Target, polyphosphate kinase from Dinoroseobacter: MKALRAFCAVSWLAPAWVAAASLPAFAHPHIFIDAGATLVFDEEGRLGAVRIVWAYDSLFSLVVVEERGLDPDFDGVLEPGEAEQLSGFDMNWIEGFAGDSYLLAGGAEVPLTRPLEYDAAYEEGRVVSTHLRALETRVAVGAEPVILQIYDPTYYTSYEIDLPVRLENAPEGCVAEVYVPDPEAASEQLVAALQEFAGSDDPLFEDDFPAVGDLFAHEVRVTCGP

Starting nanobody (VHH): EVQLVESGGGLVQPGGSLRLSCTASGMILSDYPSGWYRQAPGNQRELAATITTGGIINYADSVKGRFTISRDKNTVYLQMNSLKPEDTAVYYCHLLFRGPGGMEFDYWGQGTQVTVSS

This is the structural model for those sequences.
Amino acid sequence: MKALRAFCAVSWLAPAWVAAASLPAFAHPHIFIDAGATLVFDEEGRLGAVRIVWAYDSLFSLVVVEERGLDPDFDGVLEPGEAEQLSGFDMNWIEGFAGDSYLLAGGAEVPLTRPLEYDAAYEEGRVVSTHLRALETRVAVGAEPVILQIYDPTYYTSYEIDLPVRLENAPEGCVAEVYVPDPEAASEQLVAALQEFAGSDDPLFEDDFPAVGDLFAHEVRVTCGP
Amino acid sequence: EVQLVESGGGLVQPGGSLRLSCTASGMILSDYPSGWYRQAPGNQRELAATITTGGIINYADSVKGRFTISRDKNTVYLQMNSLKPEDTAVYYCHLLFRGPGGMEFDYWGQGTQVTVSS
Repeated sequence: MKALRAFCAVSWLAPAWVAAASLPAFAHPHIFIDAGATLVFDEEGRLGAVRIVWAYDSLFSLVVVEERGLDPDFDGVLEPGEAEQLSGFDMNWIEGFAGDSYLLAGGAEVPLTRPLEYDAAYEEGRVVSTHLRALETRVAVGAEPVILQIYDPTYYTSYEIDLPVRLENAPEGCVAEVYVPDPEAASEQLVAALQEFAGSDDPLFEDDFPAVGDLFAHEVRVTCGP
Repeated sequence: EVQLVESGGGLVQPGGSLRLSCTASGMILSDYPSGWYRQAPGNQRELAATITTGGIINYADSVKGRFTISRDKNTVYLQMNSLKPEDTAVYYCHLLFRGPGGMEFDYWGQGTQVTVSS
């Protein structure tokens, strides 16, 4: 990640990280999640559900386990069976939260249900959760990609699709590919968007942070052919 | 391990000054909303001063003009001037973590006693 250079006071990059502590307006993202997905087909060969995996960064994971009293000696190790108490910790979604997962078919968004099944585990100092969301309308997949996007519109959370992506019960000829946007181009667009908002050194900058998270969206693109 | 440790409390005469410090270990404190709350005996804990990640500051009306919050990477400060007996309380450092879907986690220090005695 490159430091952002041209912004007045101003700008920034990842760990991969970062230019200056004196630029708090560029403290986004705050949470880093490694993501995976399983696209689940029904017996008629239609896409019917997605199962999402979120592996939280180690600092956020520490906060979660400490808040629940699950690591009382603070050694980063849970007792046997304690990880089961994590199930559901991240599933009480506030109104308006879309789950940071978006499914597109034929250029249109396909609504997903709230989580139907979920669980959590603790692996090597990281909390890992899974949840299943059904498509409200099942989708036939052909040569035009069906796209699963994983991103936070506010870019408070950075998602990378770098855990396994799988197809379950998929017809023969279906493939899934992960798309990663060009990080340099995304960073340049972020700087441009921030320049537009921060041209006045406005103390409300954090409250008016642009909704630029889609610039960093990783996608799973699924096609099924002949 | 994440720990918040307050210091700088003590006994002071009315009109005096104190500077509280809160040091976070195991993290960069300036990446999170933080602040100072206080609790006098018999009262609920109340906000004194907060600062967001973006540097937006909020003060309780009772301390505006007398208290100043500031921070660096690992420390948040409360400069308290023109102290009054009514400022007598245990002062707690606070740090807020947020997560996807509206998760919020509060971290509190153990508190430091401030006593303003005539």

The site combined a helical stretch of the target (Leu59 to Arg68), strand residues including Ile31, Trp54 and Tyr56, and loops around His30, Asn92 and Tyr156. The starting binder engaged it mainly through CDR3. Numbering runs sequentially along each chain, without an antibody scheme. All structures and binding effects were computed, not measured. Each variant was made from the best design so far, the baseline, and compared with it.

## Variant 1

Binder threonine 52 was mutated to asparagine and tyrosine 107 to phenylalanine. Thr52 (CDR2) had grazed target Glu206, while Tyr107 (CDR3) had packed against Val63 and hydrogen-bonded to Glu66. Predicted binding rose, and both mutations were kept. Asn52 grazed Pro203, and Phe107 retained Val63 without the hydrogen bond. Binder Met27, Phe97 and Pro100 gained contacts with target Leu59, Phe60 and Ile31, respectively, which may have outweighed losses elsewhere.

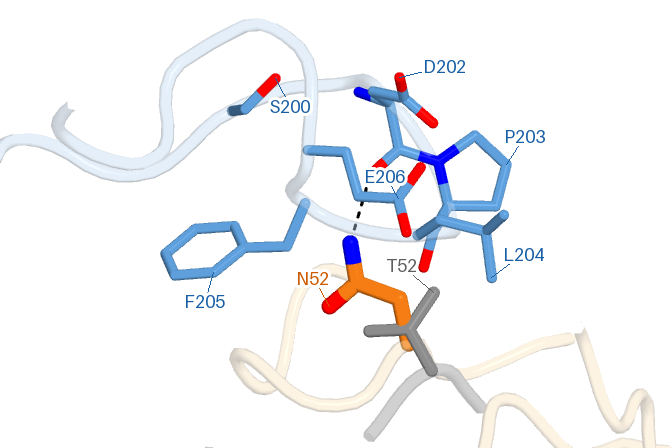
Threonine 52 to asparagine near target Pro203 and Glu206, with the old side chain gray, the new one orange and target residues blue. In every panel, a dashed line is a polar contact in that particular model; the text goes by what most predictions agree on, which may be fewer bonds.

## Variant 2

Binder aspartate 31 was changed to glutamine and proline 100 to isoleucine. The backbone of Asp31 (CDR1) had hydrogen-bonded to target His30, and Pro100 (CDR3) had rested against Ile31, Tyr56 and Phe60. With these mutations, binding was expected to be comparable, and the baseline stood. Gln31 only brushed His30, while Ile100 met Trp54 and Tyr56, perhaps trading one hydrophobic fit for another.

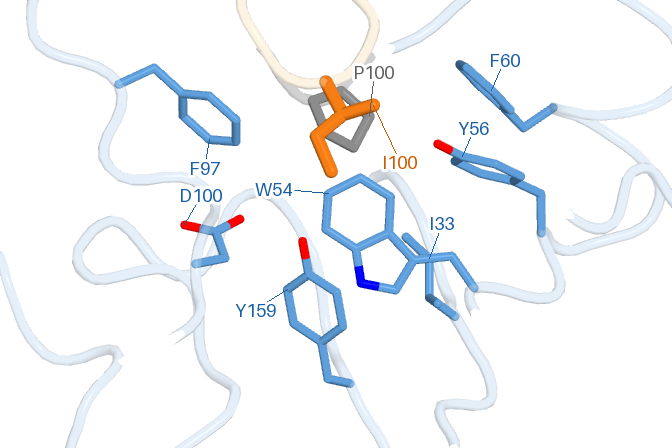
Proline 100 to isoleucine, with target Trp54, Tyr56 and Phe60.

## Variant 3

In CDR3, glycine 99 was mutated to proline and glycine 102 to alanine. Gly99 had lightly touched target Ile31 and Phe60, and Gly102 had brushed Ile94. The pair was a major setback for predicted binding and was discarded. No reliable complex was obtained. Both mutations restrict the backbone, so either might have prevented the loop from taking its bound shape.

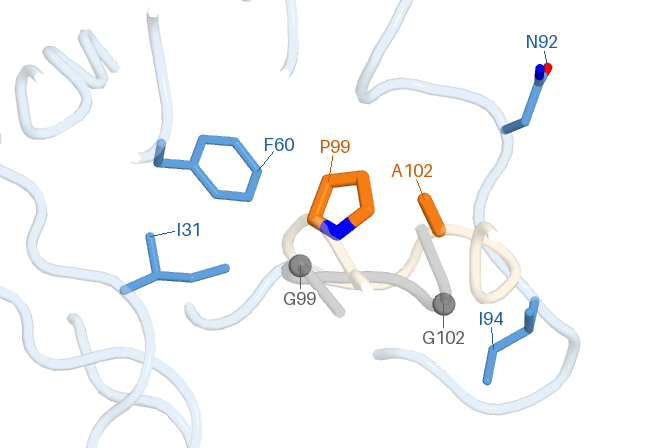
Glycine 99 to proline and glycine 102 to alanine, with target Ile31, Phe60 and Ile94.

## Variant 4

Binder phenylalanine 105 (CDR3), which had lain against target Phe60, Val63, Val64 and Glu67, was changed to lysine. According to the model, this likely diminished binding greatly, and it was not kept. The binder could not be placed with confidence. Despite the nearby glutamate, a flexible, charged chain was probably a poor substitute for a ring on this largely hydrophobic helix face.

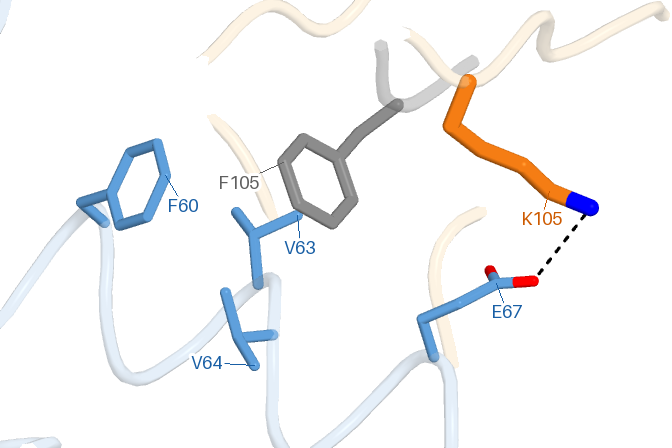
Phenylalanine 105 to lysine, with target Phe60, Val63, Val64 and Glu67.

## Variant 5

Binder aspartate 31 was mutated to glycine and methionine 103 to valine. Asp31 had bonded through its backbone to target His30, and Met103 (CDR3) had contacted Phe60, Phe89 and Asp90. The variant was predicted to be strongly affinity-lowering and was dropped. Gly31 preserved the backbone bond, but Val103 no longer reached Phe60, and binder Phe97 and Pro100 also lost contacts. A short, branched side chain may have supported the loop poorly, although the glycine could have contributed.

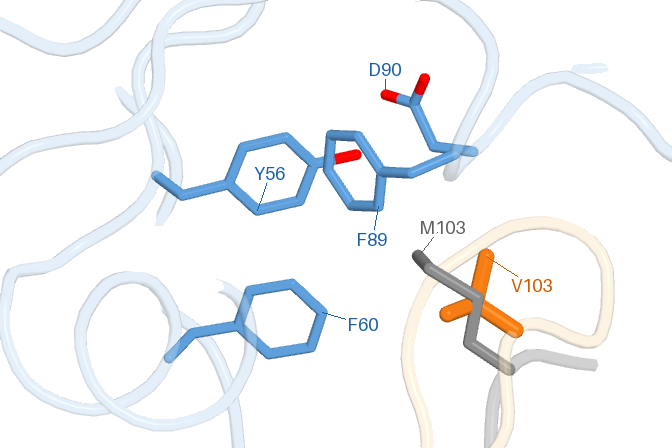
Methionine 103 to valine, with target Phe60, Phe89 and Asp90.

## Variant 6

Binder glycine 99 was changed to serine and methionine 103 to glutamine. Gly99 had skimmed target Ile31 and Phe60, and Met103 had packed against Phe60, Phe89 and Asp90. Modelled binding rose, and this became the baseline. Ser99 settled against Phe60, while Gln103 contacted Asp90 and Asn92 and hydrogen-bonded to the Asn92 backbone. Glutamine has roughly methionine's reach but ends in an amide, which plausibly suited the loop's exposed backbone.

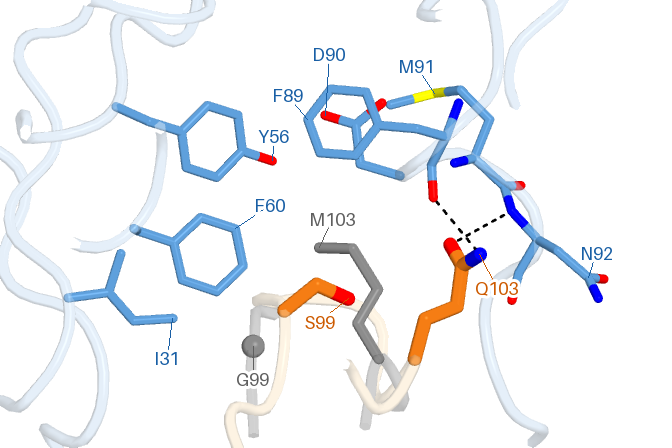
Glycine 99 to serine and methionine 103 to glutamine, with target Phe60, Asp90 and Asn92.

## Variant 7

Binder leucine 29 (CDR1), which had no persistent target contact, was mutated to phenylalanine. Binding was predicted to be poorer, so leucine stayed. Phe29 also made no lasting contact, but binder Asp31 lost a hydrogen bond to target His28, and Pro100 lost Ile31. The larger ring may have acted indirectly by displacing CDR1.

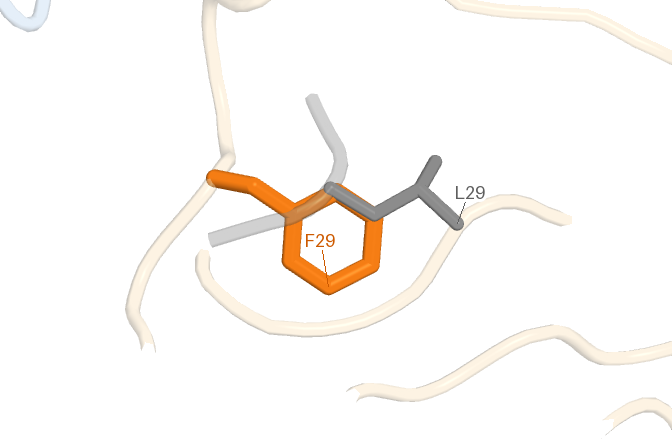
Leucine 29 to phenylalanine, with no target residue close enough to be drawn.

## Variant 8

Binder glutamine 103 was returned to methionine and phenylalanine 107 to tyrosine. Gln103 had contacted target Asp90 and Asn92, bonding to the latter's backbone, and Phe107 had covered Val63. The pair was a setback for computed binding and was not adopted. Met103 kept the packing but lost the hydrogen bond, and Tyr107 did not recover its bond to Glu66. This was consistent with a useful amide at 103, without isolating it.

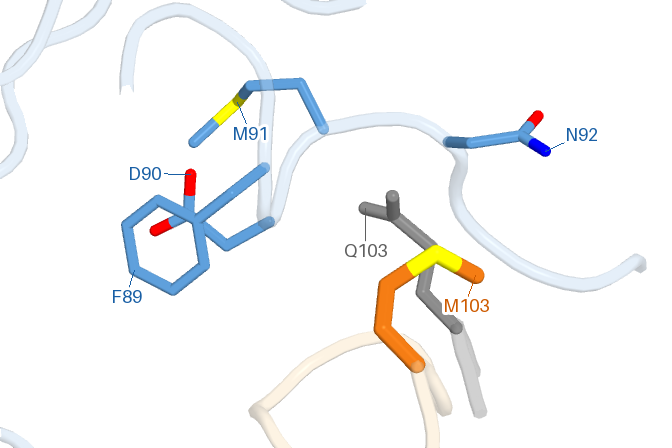
Glutamine 103 to methionine, with target Asp90 and Asn92.

## Variant 9

Binder proline 100, now nestled among target Ile31, Trp54, Tyr56 and Phe97, was mutated to isoleucine alone. The model indicated greatly diminished binding, and proline was retained. No dependable binding position emerged. Isoleucine had been tolerated in variant 2, alongside Gln31 and before Ser99 and Gln103 were introduced, so its effect apparently depended on the surrounding sequence.

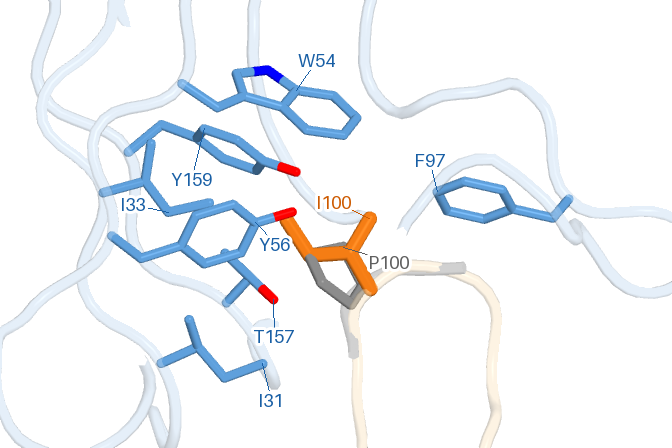
Proline 100 to isoleucine, with target Ile31, Trp54, Tyr56 and Phe97.

## Variant 10

In CDR1, leucine 29 was changed to phenylalanine and serine 34 to threonine. Neither had made consistent target contact. The variant was classed as strongly affinity-lowering in the prediction and was set aside. Neither new residue engaged the target, and binder Asp31 again lost its bond to target His28. The penalty exceeded that of Phe29 alone, implicating Thr34 or the combination, but the contacts did not show why.

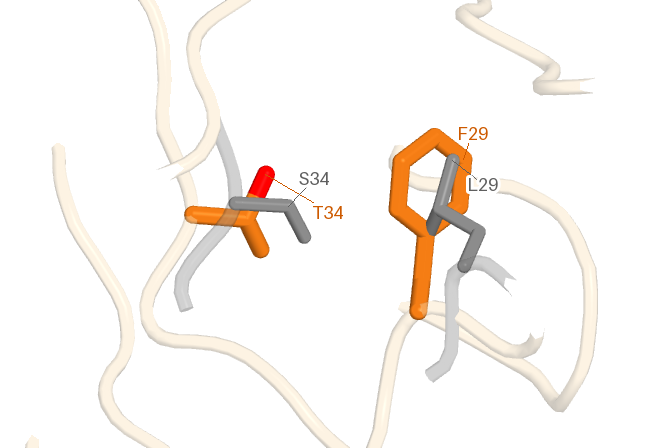
Leucine 29 to phenylalanine and serine 34 to threonine, with no target residue within drawing range.

## Variant 11

Binder proline 33 was mutated to histidine and aspartate 106 to phenylalanine. Pro33 (CDR1) had no stable target contact, whereas Asp106 (CDR3) had sat near the like-charged target Glu67. Predicted binding increased, and both were carried forward. His33 stayed off the target, and Phe106 only brushed Val63 and Glu67. Relief of charge repulsion was a plausible cause, though His33 may also have helped.

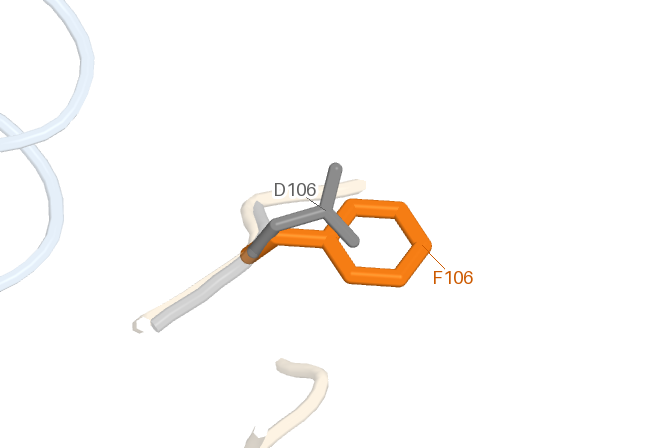
Aspartate 106 to phenylalanine, with no target residue near enough to be drawn.

## Variant 12

Binder serine 99 was reverted to glycine and glutamine 103 to methionine. Ser99 had lightly touched target Ile31 and Phe60, and Gln103 had bonded to the backbones of Phe89 and Asn92. With these reversions, binding was expected to be much poorer, and the baseline was unchanged. Gly99 made similar light contacts, while Met103 packed against Phe60, Phe89 and Asp90 without either hydrogen bond. Hydrophobic packing apparently did not replace the polar anchoring, although added flexibility at 99 may have mattered too.

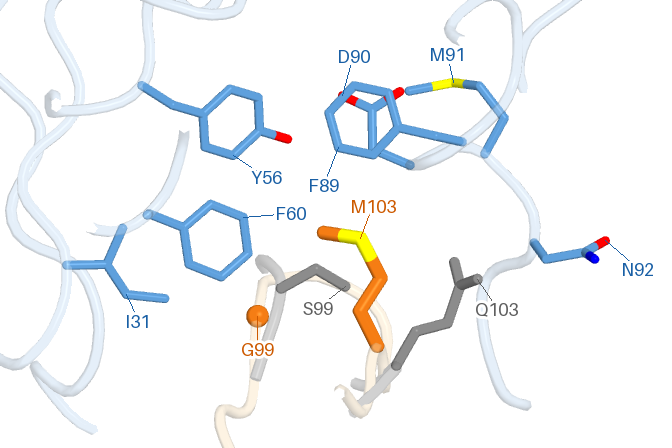
Serine 99 to glycine and glutamine 103 to methionine, with target Phe60, Phe89 and Asn92.

## Variant 13

Binder isoleucine 56 was changed to threonine and glycine 101 to arginine. Ile56 (CDR2) had grazed target Leu204, and Gly101 (CDR3) had formed a backbone-to-backbone hydrogen bond with Ile94. The pair was a severe setback for modelled binding and was rejected. The complex could not be predicted reliably. Arginine was the likelier cause, since such a close backbone approach may leave little room for a side chain.

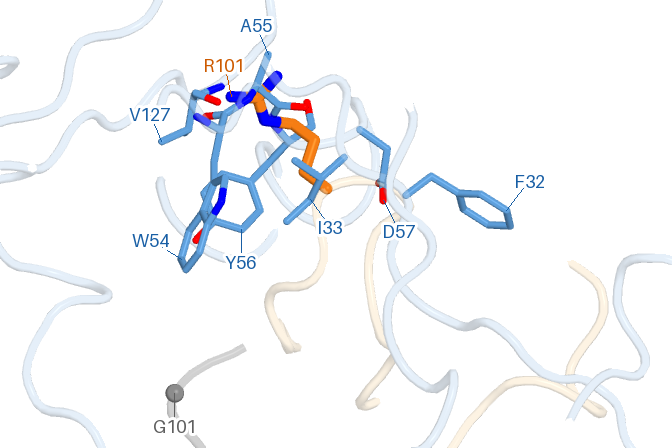
Glycine 101 to arginine, laid onto the earlier design's pose, with target Trp54, Tyr56 and Asp57.

## Variant 14

Binder arginine 98 (CDR3) was mutated to lysine and proline 100 to valine. Arg98 had packed against target Tyr156 and made a backbone hydrogen bond with it, while Pro100 had contacted Trp54 and Tyr56. The model suggested sharply diminished binding, and neither was kept. Lys98 preserved both interactions and Val100 added target Phe97, so local contacts did not explain the result. Elsewhere, binder Tyr32 and Phe97 lost target Leu59, hinting at a shifted fit.

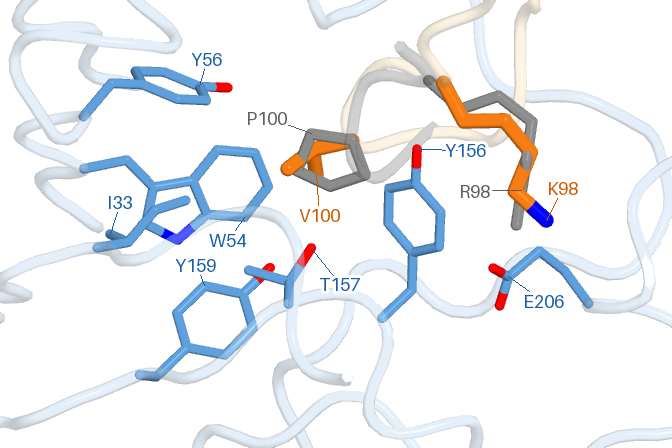
Arginine 98 to lysine and proline 100 to valine, with target Trp54, Tyr56 and Tyr156.

## Variant 15

Binder isoleucine 28 (CDR1), which had no sustained target contact, was changed to aspartate. The variant was predicted to be affinity-enhancing and became the baseline. Asp28 also stayed clear of the target, but binder Met27 regained target Leu59 and Asp31 regained its bond to His28. Binder Tyr32 lost Leu59, and Gln103 lost its bond to Phe89. The benefit was probably indirect, through a rearranged CDR1.

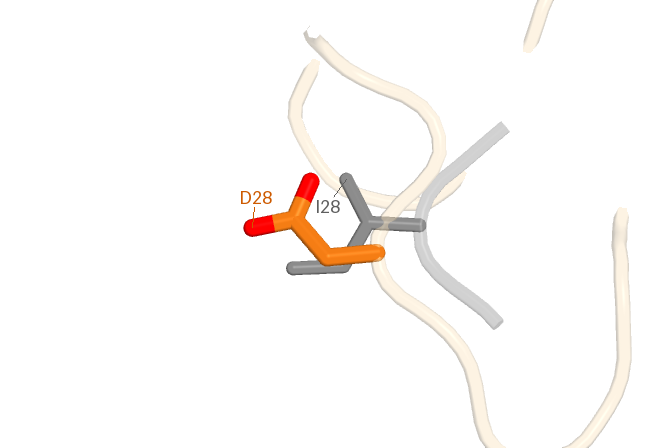
Isoleucine 28 to aspartate, with no target residue close enough to appear.

## Variant 16

Binder phenylalanine 97 (CDR3) was mutated to tryptophan and proline 100 to arginine. Phe97 had lain against target Leu59, Phe60 and Val63, and Pro100 against Trp54 and Tyr56. Computed binding dropped steeply, and the baseline was retained. No trustworthy arrangement of the chains was found. Tryptophan may have crowded the helix, or arginine may have been too long and polar for the aromatic patch.

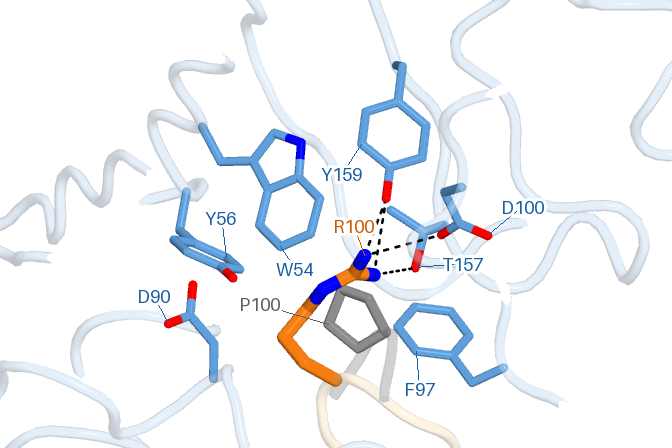
Proline 100 to arginine, with target Trp54, Tyr56 and Asp100.

## Variant 17

Binder asparagine 52 was changed to methionine and glycine 101 to asparagine. Asn52 no longer had a regular target contact, while Gly101 had maintained its backbone bond with target Ile94. Binding was predicted to be far poorer, and neither was adopted. The binder's placement was again uncertain. Together with variant 13, this suggested a need for glycine at 101, though neither variant tested that position alone.

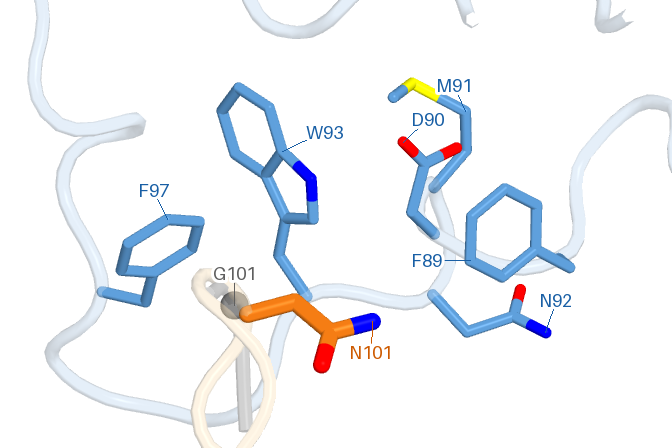
Glycine 101 to asparagine, with target Asn92, Trp93 and Phe97.

## Resulting design

The best design was variant 15: EVQLVESGGGLVQPGGSLRLSCTASGMDLSDYHSGWYRQAPGNQRELAATINTGGIINYADSVKGRFTISRDKNTVYLQMNSLKPEDTAVYYCHLLFRSPGGQEFFFWGQGTQVTVSS

It carried Asp28, His33, Asn52, Ser99, Gln103, Phe106 and Phe107. Its interface was modelled with confidence, and its predicted binding was far better than that of the starting nanobody.

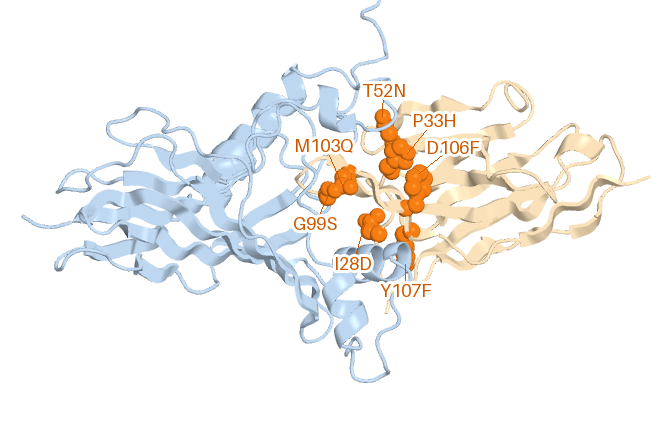
The final complex, with the target pale blue, the binder pale orange and side chains differing from the start as orange spheres.

For this target, the predictions favored hydrophobic coverage of the helix from Leu59 to Val64, supplied by binder Phe97, Phe105 and Phe107 with help from Val2 and Met27. At the CDR3 tip, they favored compact Pro100 against target Trp54 and Tyr56, Gly101 for backbone pairing with Ile94, and Ser99 together with Gln103, a long, polar residue able to reach Asn92. Binder Arg98 engaged target Tyr156 and formed a salt bridge with Glu206, while Asp31 hydrogen-bonded to His28 and His30. Away from the contact surface, aspartate was preferred to isoleucine at binder position 28.

The predictions disfavored lysine at binder position 105 and phenylalanine at 29. On less direct evidence, they also disfavored an acidic residue at 106 beside target Glu67, the side chains tried at 101, the Pro99 and Ala102 pairing, and most replacements of Pro100.